The target is the tail fiber assembly helper protein.

Target sequence: MSEQTVEQKLSAEIVTLKSRILDTQDQAARLMEESKILQGTLAEIARAVGITGDTIKVEEIVEAVKNLTAESADEAKDEE

Starting binder sequence: PSLSYILAELSSVVSQYRRARAAPGKPSRARRRRIRRLLERIIELLEELKRVLAAAGAGGDYTVPLPQ

Backbone model:
Amino acid sequence: MSEQTVEQKLSAEIVTLKSRILDTQDQAARLMEESKILQGTLAEIARAVGITGDTIKVEEIVEAVKNLTAESADEAKDEE
Amino acid sequence: PSLSYILAELSSVVSQYRRARAAPGKPSRARRRRIRRLLERIIELLEELKRVLAAAGAGGDYTVPLPQ
Repeated sequence: MSEQTVEQKLSAEIVTLKSRILDTQDQAARLMEESKILQGTLAEIARAVGITGDTIKVEEIVEAVKNLTAESADEAKDEE
Repeated sequence: PSLSYILAELSSVVSQYRRARAAPGKPSRARRRRIRRLLERIIELLEELKRVLAAAGAGGDYTVPLPQ
């Protein structure tokens, strides 16, 4: 096996790996931006439903909204 | 639906909910029905969000800092 054939293969692999690094960095930047929007939106919902504290899980937000909906349904029943 | 779509829709519905709750005085029957529908829509979108997060490996345990 010639030494130049091995060098050509390694050069092609380096180009491929550099391209994959750049794609990964771009994807990471997009994920960071989406994470910021996600966190802001969930915090907004938590405030709107009256949740307090330092942190909250998404599941806790869901449960709080479900409790408010159940309270609203009970009020409608009382008016009939 | 994509994560971006879900978040945009949630922001819109939450804004509508806030406006409906902020109106002065006792809510009318119609306003209470609107508030309930908005809450139901928020639940629907949050459940879809949980499915998207679970596919990405996070799910309902995803934790959000709350500003003071």

Every structure and binding outcome described here comes from computation, and none has been measured.

The first variant has tryptophan in place of the binder's Tyr62, a loop residue that rests on the target's Leu38, Leu42 and Val58, hydrogen-bonds to Ser35 and Gln39, and pairs its backbone with Val58. It underperforms in silico, so the starting design remains the template for further edits. Tryptophan only grazes the target, and the salt bridge from binder Lys50 to target Glu59 disappears. The larger ring probably cannot fit the tyrosine's niche.

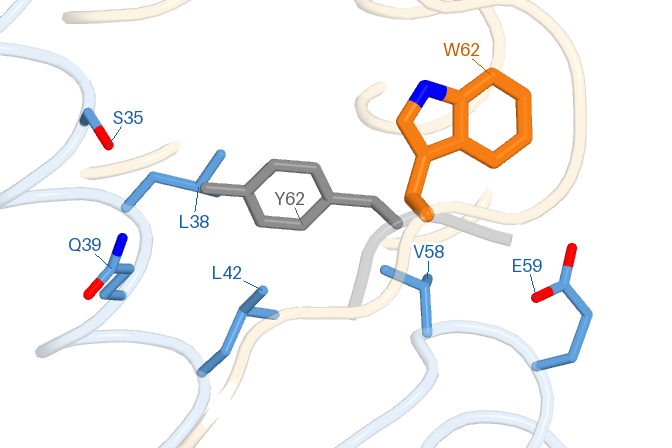
Tryptophan in place of binder Tyr62, with the old side chain gray, the new one orange, and target residues including Leu38, Gln39 and Val58 blue. These views use one predicted model apiece and draw its polar contacts as dashes; the text follows the consensus of the predictions, so the two can differ.

Next comes tyrosine in place of Leu66, in the binder's tail, where leucine lies against the target's Ala43, Gly53, Thr55 and Ile56. The edit is predicted to diminish binding and is dropped. Tyrosine keeps a backbone bond to target Asp54 and gains a hydrogen bond to the Ile51 backbone, but leaves Ala43, Gly53 and Thr55. The new bond apparently cannot make up for leucine's fit.

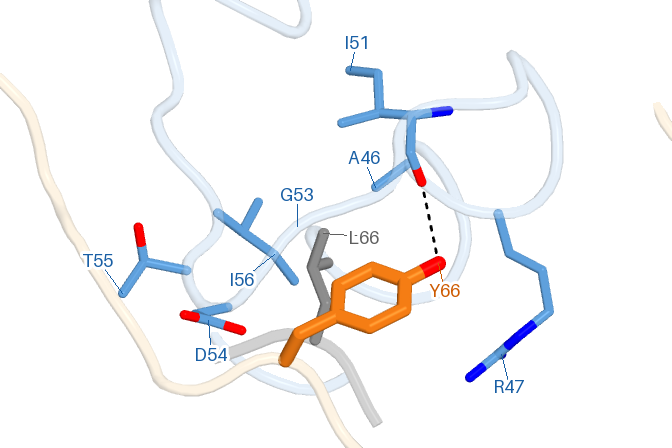
Tyrosine in place of binder Leu66, with target Ile51, Gly53, Asp54 and Ile56.

One variant combines alanine in place of Arg18, serine in place of Arg36 and arginine in place of Thr63. On the target, Arg18 forms a salt bridge with Glu44 and touches Ala48, Arg36 meets Ser72, and Thr63 meets Thr55. Predicted binding is essentially unchanged, and the template stays. Ala18 and Ser36 make little or no contact, while Arg63 hydrogen-bonds to target Thr55 and pairs with Glu60, close to the like-charged Lys57. Gains and losses may cancel, or each may be small.

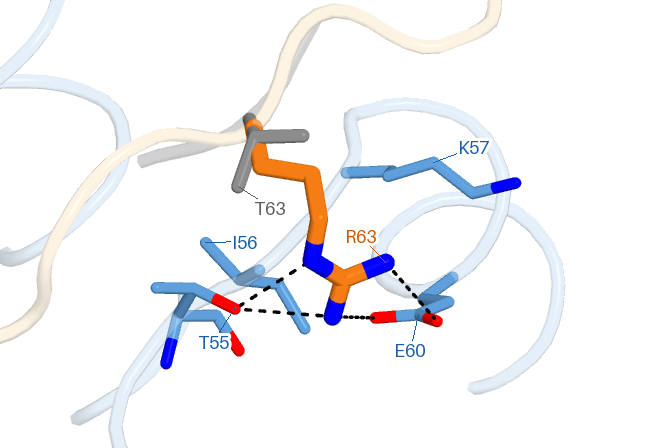
Arginine in place of binder Thr63, with target Thr55, Lys57 and Glu60.

Another puts asparagine in place of both Ser4 and Arg18, and arginine in place of Lys50. Ser4 only brushes target Glu34, Arg18 pairs with Glu44, and Lys50, on the binder's second helix, lies on target Val58 and pairs with Glu59. This is a poorer predicted binder and is set aside. Both asparagines make only glancing contact, and Arg50 retains Val58 without the Glu59 bridge. Losing salt bridges may contribute, but no single edit can be blamed.

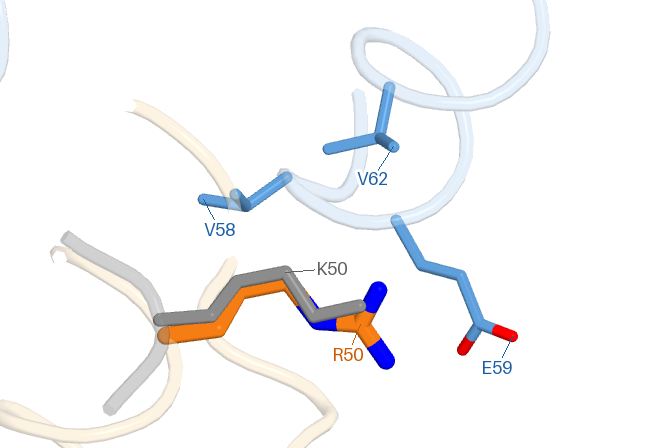
Arginine in place of binder Lys50, with target Val58, Glu59 and Val62.

Tryptophan in place of Leu49 alters a second-helix residue that sits against the target's Leu38. The variant is predicted to bind far more weakly and is discarded. The complex cannot be modelled with confidence, so there are no new contacts to read. Plausibly, the bulky ring has too little room between the helices.

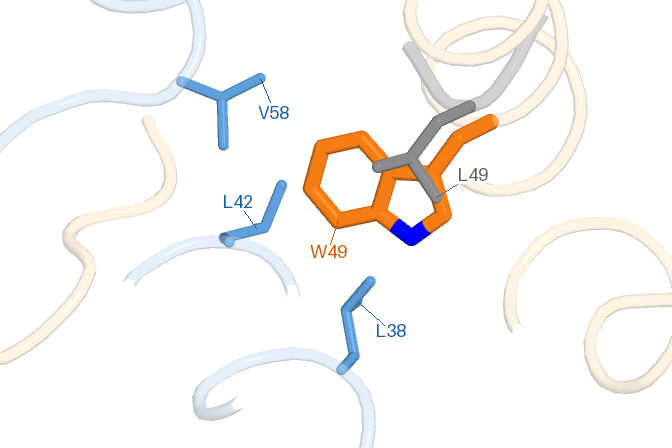
Tryptophan in place of binder Leu49, with target Leu38, Leu42 and Val58.

At the binder's C-terminus, histidine goes in place of Gln68, which hydrogen-bonds to target Asp54 and the Gly53 backbone. The variant performs on a par with the template in silico and is not adopted. Histidine finds no lasting contact, suggesting that the terminal hydrogen bonds are worth little, as is common at a mobile chain end.

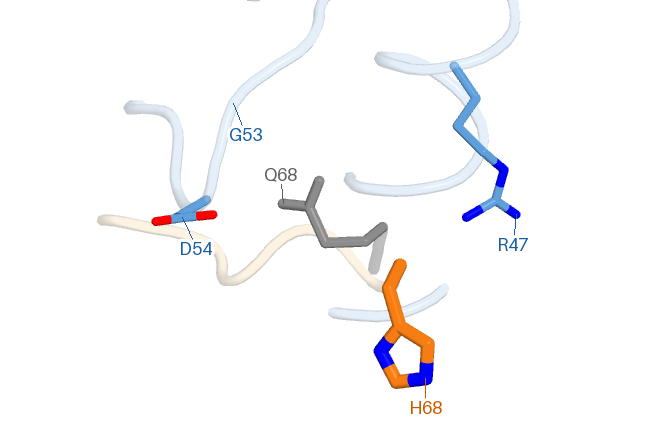
Histidine in place of binder Gln68, with target Arg47, Gly53 and Asp54.

Next door, aspartate in place of Pro67 changes a residue whose backbone hydrogen-bonds to the target's Arg47. Predicted binding holds level, and proline stays. Aspartate loses that bond and merely skims target Asp54. This position, too, seems peripheral.

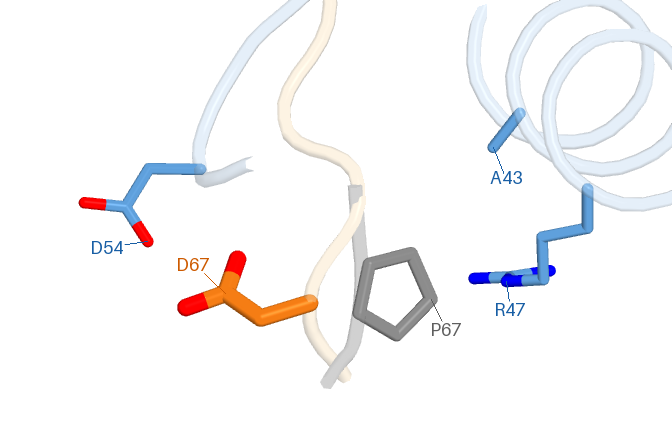
Aspartate in place of binder Pro67, with target Ala43, Arg47 and Asp54.

Alanine in place of Arg18 now appears alone, at the first-helix position that reaches the target's Glu44 and Ala48. It neither outperforms nor underperforms in silico, and the template is unchanged. Alanine has no stable contact with the target, so the salt bridge looks dispensable, perhaps because water competes well for exposed charges. Loss of this bridge alone is therefore unlikely to explain the earlier asparagine-containing variant.

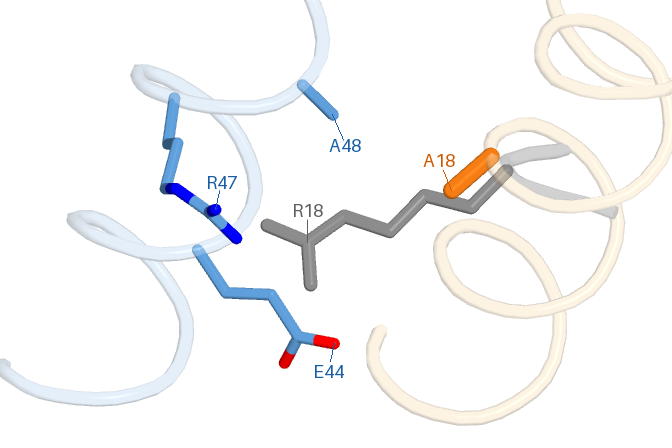
Alanine in place of binder Arg18, with target Glu44, Arg47 and Ala48.

In the binder's short strand, arginine goes in place of Pro65, which only lightly touches the target's Gln39, Ala43, Asp54 and Thr55. This edit is predicted to boost binding, and the variant becomes the template. The backbones of binder Arg65 and Thr63 now hydrogen-bond to target Gln39, and binder Leu49 reaches Leu42. Proline lacks a backbone NH and restricts the chain's shape, so the benefit may come more from removing it than from adding a charge.

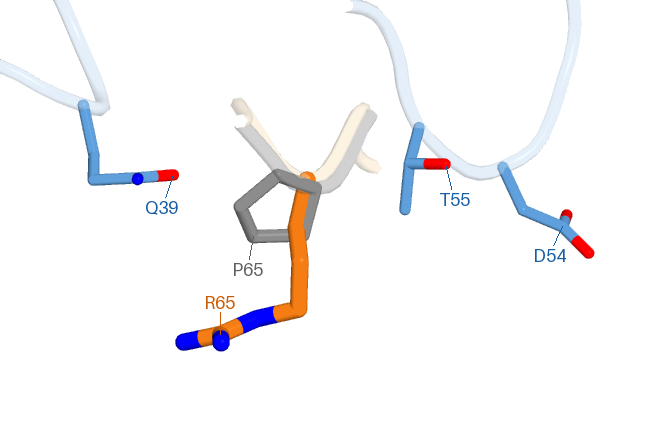
Arginine in place of binder Pro65, with target Gln39, Asp54 and Thr55.

Proline in place of Leu10 falls within the binder's first helix, where leucine covers the target's Thr41 and Ile45. The result is a much poorer predicted binder, and leucine is retained. Proline touches Thr41 but not Ile45, and the binder's N-terminus forms new hydrogen bonds to target Glu34. The edit likely both distorts the helix and removes useful hydrophobic contact.

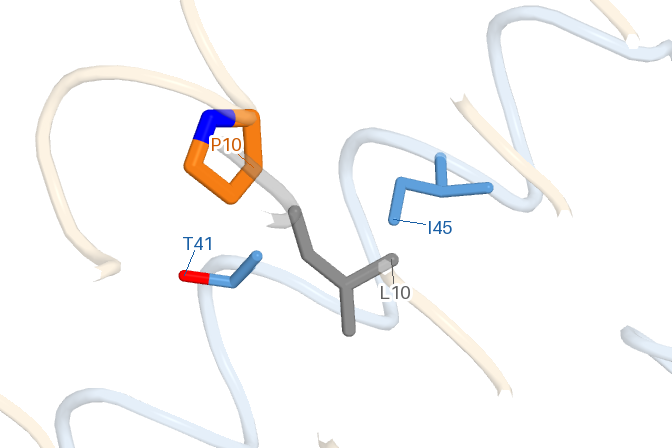
Proline in place of binder Leu10, with target Thr41 and Ile45.

Isoleucine in place of Thr63 changes a strand residue that leans on target Thr55 and bonds through its backbone to Gln39. Predicted binding barely moves, and the edit is not kept. Isoleucine preserves both interactions, and binder Asp61 gains a salt bridge to target Lys57. The threonine hydroxyl seems unnecessary here.

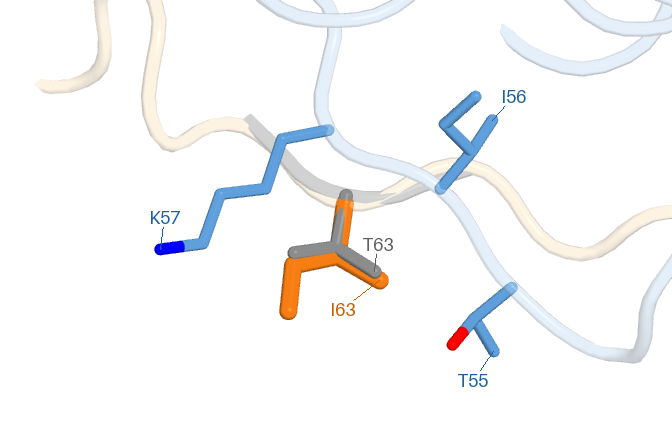
Isoleucine in place of binder Thr63, with target Thr55, Ile56 and Lys57.

On the second helix, valine goes in place of Ile43, which contacts the target's Val65 and Lys66. The variant matches the template in silico without replacing it. Valine reaches the same residues, so a slightly smaller hydrophobic side chain appears sufficient.

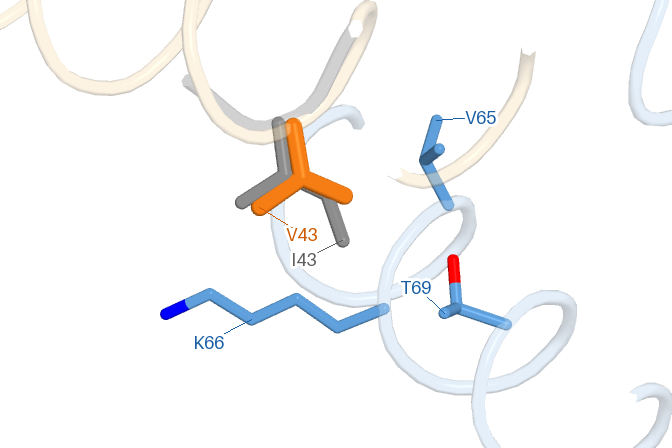
Valine in place of binder Ile43, with target Val65, Lys66 and Thr69.

The next variant carries aspartate in place of Arg36, alanine in place of Leu46 and glutamine in place of Tyr62. Arg36 touches target Ser72, Leu46 rests on Val62, and Tyr62 spans Leu38, Gln39, Leu42 and Val58. It underperforms severely in silico and is dropped. No reliable bound arrangement emerges. Stripping hydrophobic surface from binder positions 46 and 62 is a plausible cause, though the effects of the three edits cannot be separated.

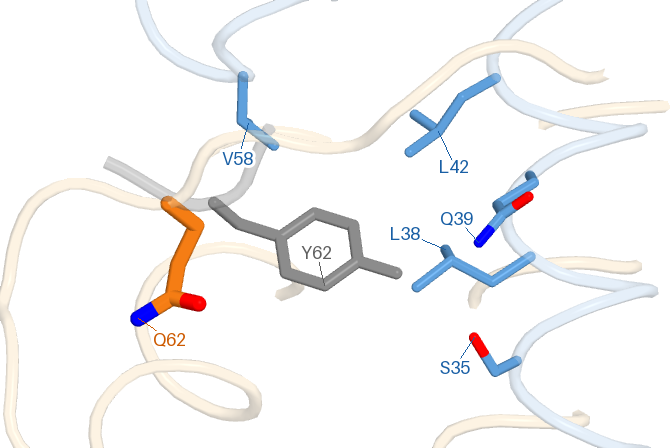
Glutamine in place of binder Tyr62, with target Ser35, Leu38, Gln39, Leu42 and Val58.

Another combination has alanine in place of Val14, leucine in place of Arg36 and leucine in place of Ile43. On the target, Val14 touches Glu44 and Ile45, Arg36 touches Ser72, and Ile43 touches Val65 and Lys66. The variant is predicted to bind more tightly and becomes the template, with all three edits carried forward. Ala14 keeps only Glu44, Leu36 covers Ser72 and Ala73, and Leu43 keeps its predecessor's partners. Binder Ser11 also gains a hydrogen bond to target Glu44, and binder Leu46 extends to Val65. The helices may sit more snugly, but the credit belongs to the set.

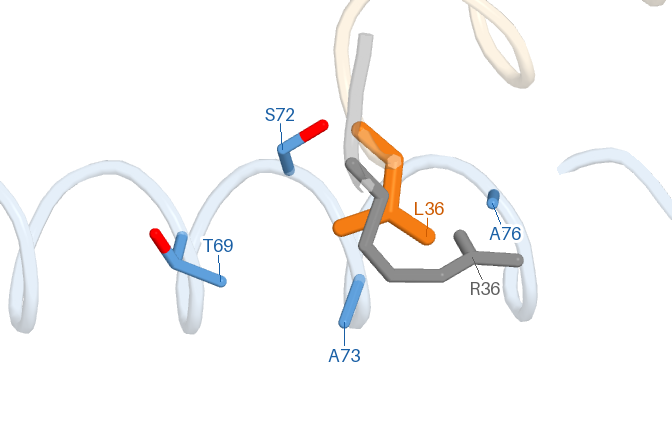
Leucine in place of binder Arg36, with target Thr69, Ser72, Ala73 and Ala76.

Valine in place of Leu43 revisits the binder position facing the target's Val65 and Lys66. No real change in binding is predicted, and leucine stays. Valine again maintains both contacts, suggesting that the preceding gain does not depend on leucine at this position.

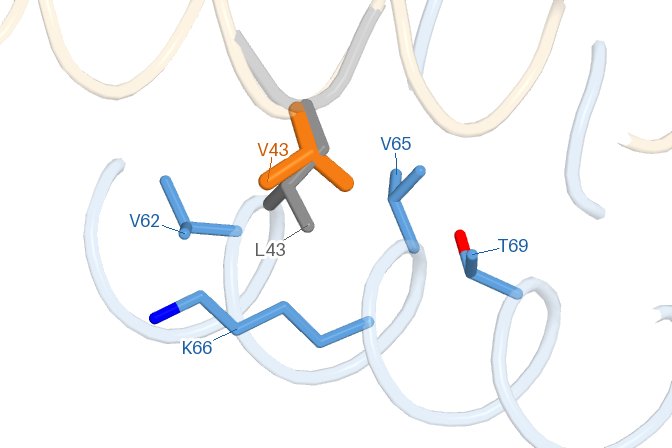
Valine in place of binder Leu43, with target Val62, Val65 and Lys66.

Arginine in place of Leu46 alters the second helix where it meets the target's Val62 and Val65. Predicted binding is greatly diminished, and the edit is discarded. The model gives no trustworthy placement for the binder. Burying a long, charged side chain among these hydrophobic residues would be costly, which probably explains the result.

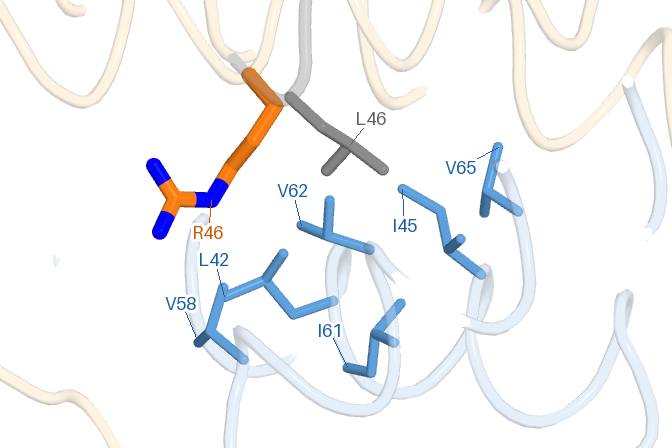
Arginine in place of binder Leu46, with target residues including Ile45, Val62 and Val65.

Serine in place of Ala14 changes the first-helix residue lying against target Glu44. It is a comparable predicted binder, and alanine is retained. Serine only brushes the target's Glu44, Ile45 and Ala48, and the hydrogen bond from binder Ser11 is lost. That bond thus seems inessential, and either small side chain appears acceptable.

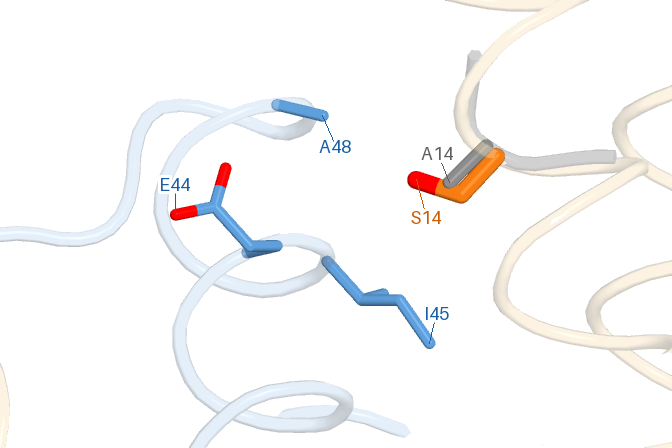
Serine in place of binder Ala14, with target Glu44, Ile45 and Ala48.

Leucine in place of Val64 enlarges a strand residue that nestles against the target's Leu42 and Ala43 and pairs its backbone with Ile56. The variant is predicted to bind much more weakly and is not kept. Leucine retains Leu42 and the Ile56 pairing but loses Ala43. The backbone bonds from binder Thr63 and Arg65 to target Gln39 vanish, as does the contact of binder Tyr62 with Leu42. The longer side chain likely nudges the strand out of position.

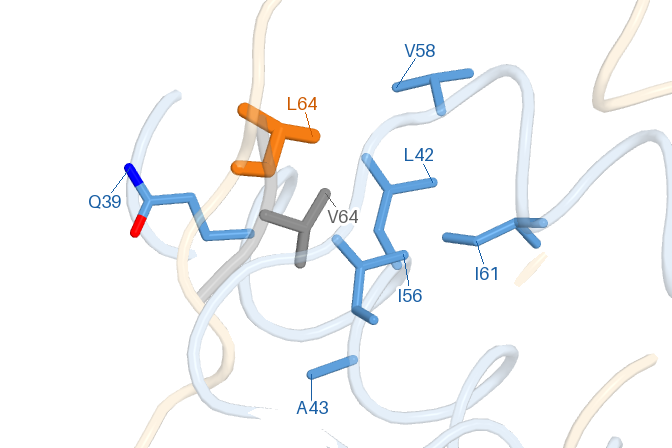
Leucine in place of binder Val64, with target Gln39, Leu42, Ala43 and Ile56.

The best design overall has alanine in place of Val14, leucine in place of both Arg36 and Ile43, and arginine in place of Pro65. It far outperforms the starting design in silico, and its interface is modelled with confidence.

Final binder sequence: PSLSYILAELSSVASQYRRARAAPGKPSRARRRRILRLLERILELLEELKRVLAAAGAGGDYTVRLPQ

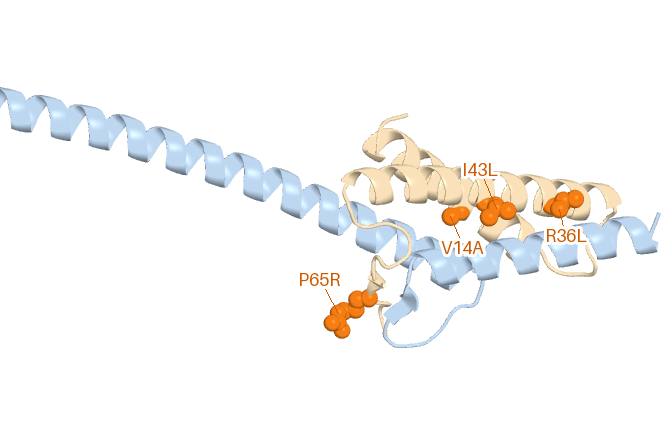
The whole final complex, with the target pale blue, the binder pale orange, and side chains that differ from the start as orange spheres.

The predictions favor a binder whose two helices cover the target's hydrophobic face, formed by Leu38, Leu42, Ile45, Val58, Val62 and Val65, while a short strand runs alongside target residues 55 to 57. Fit appears to matter most at binder positions 10, 46, 49, 62, 64 and 66. These favor leucine at 10, 46, 49 and 66, tyrosine at 62 and valine at 64. At binder position 65, arginine is preferred to proline, probably because it lets the backbone reach the target's Gln39. Alanine at 14 and leucine at 36 are supported as part of a combination.

The binder has more freedom elsewhere: position 14 also accepts serine, 43 takes valine, isoleucine or leucine, and 18, 63, 67 and 68 each tolerate a substitution with little predicted effect. The predictions argue against larger side chains at 49, 62, 64 and 66, a positive charge at 46, and proline within the first helix at 10.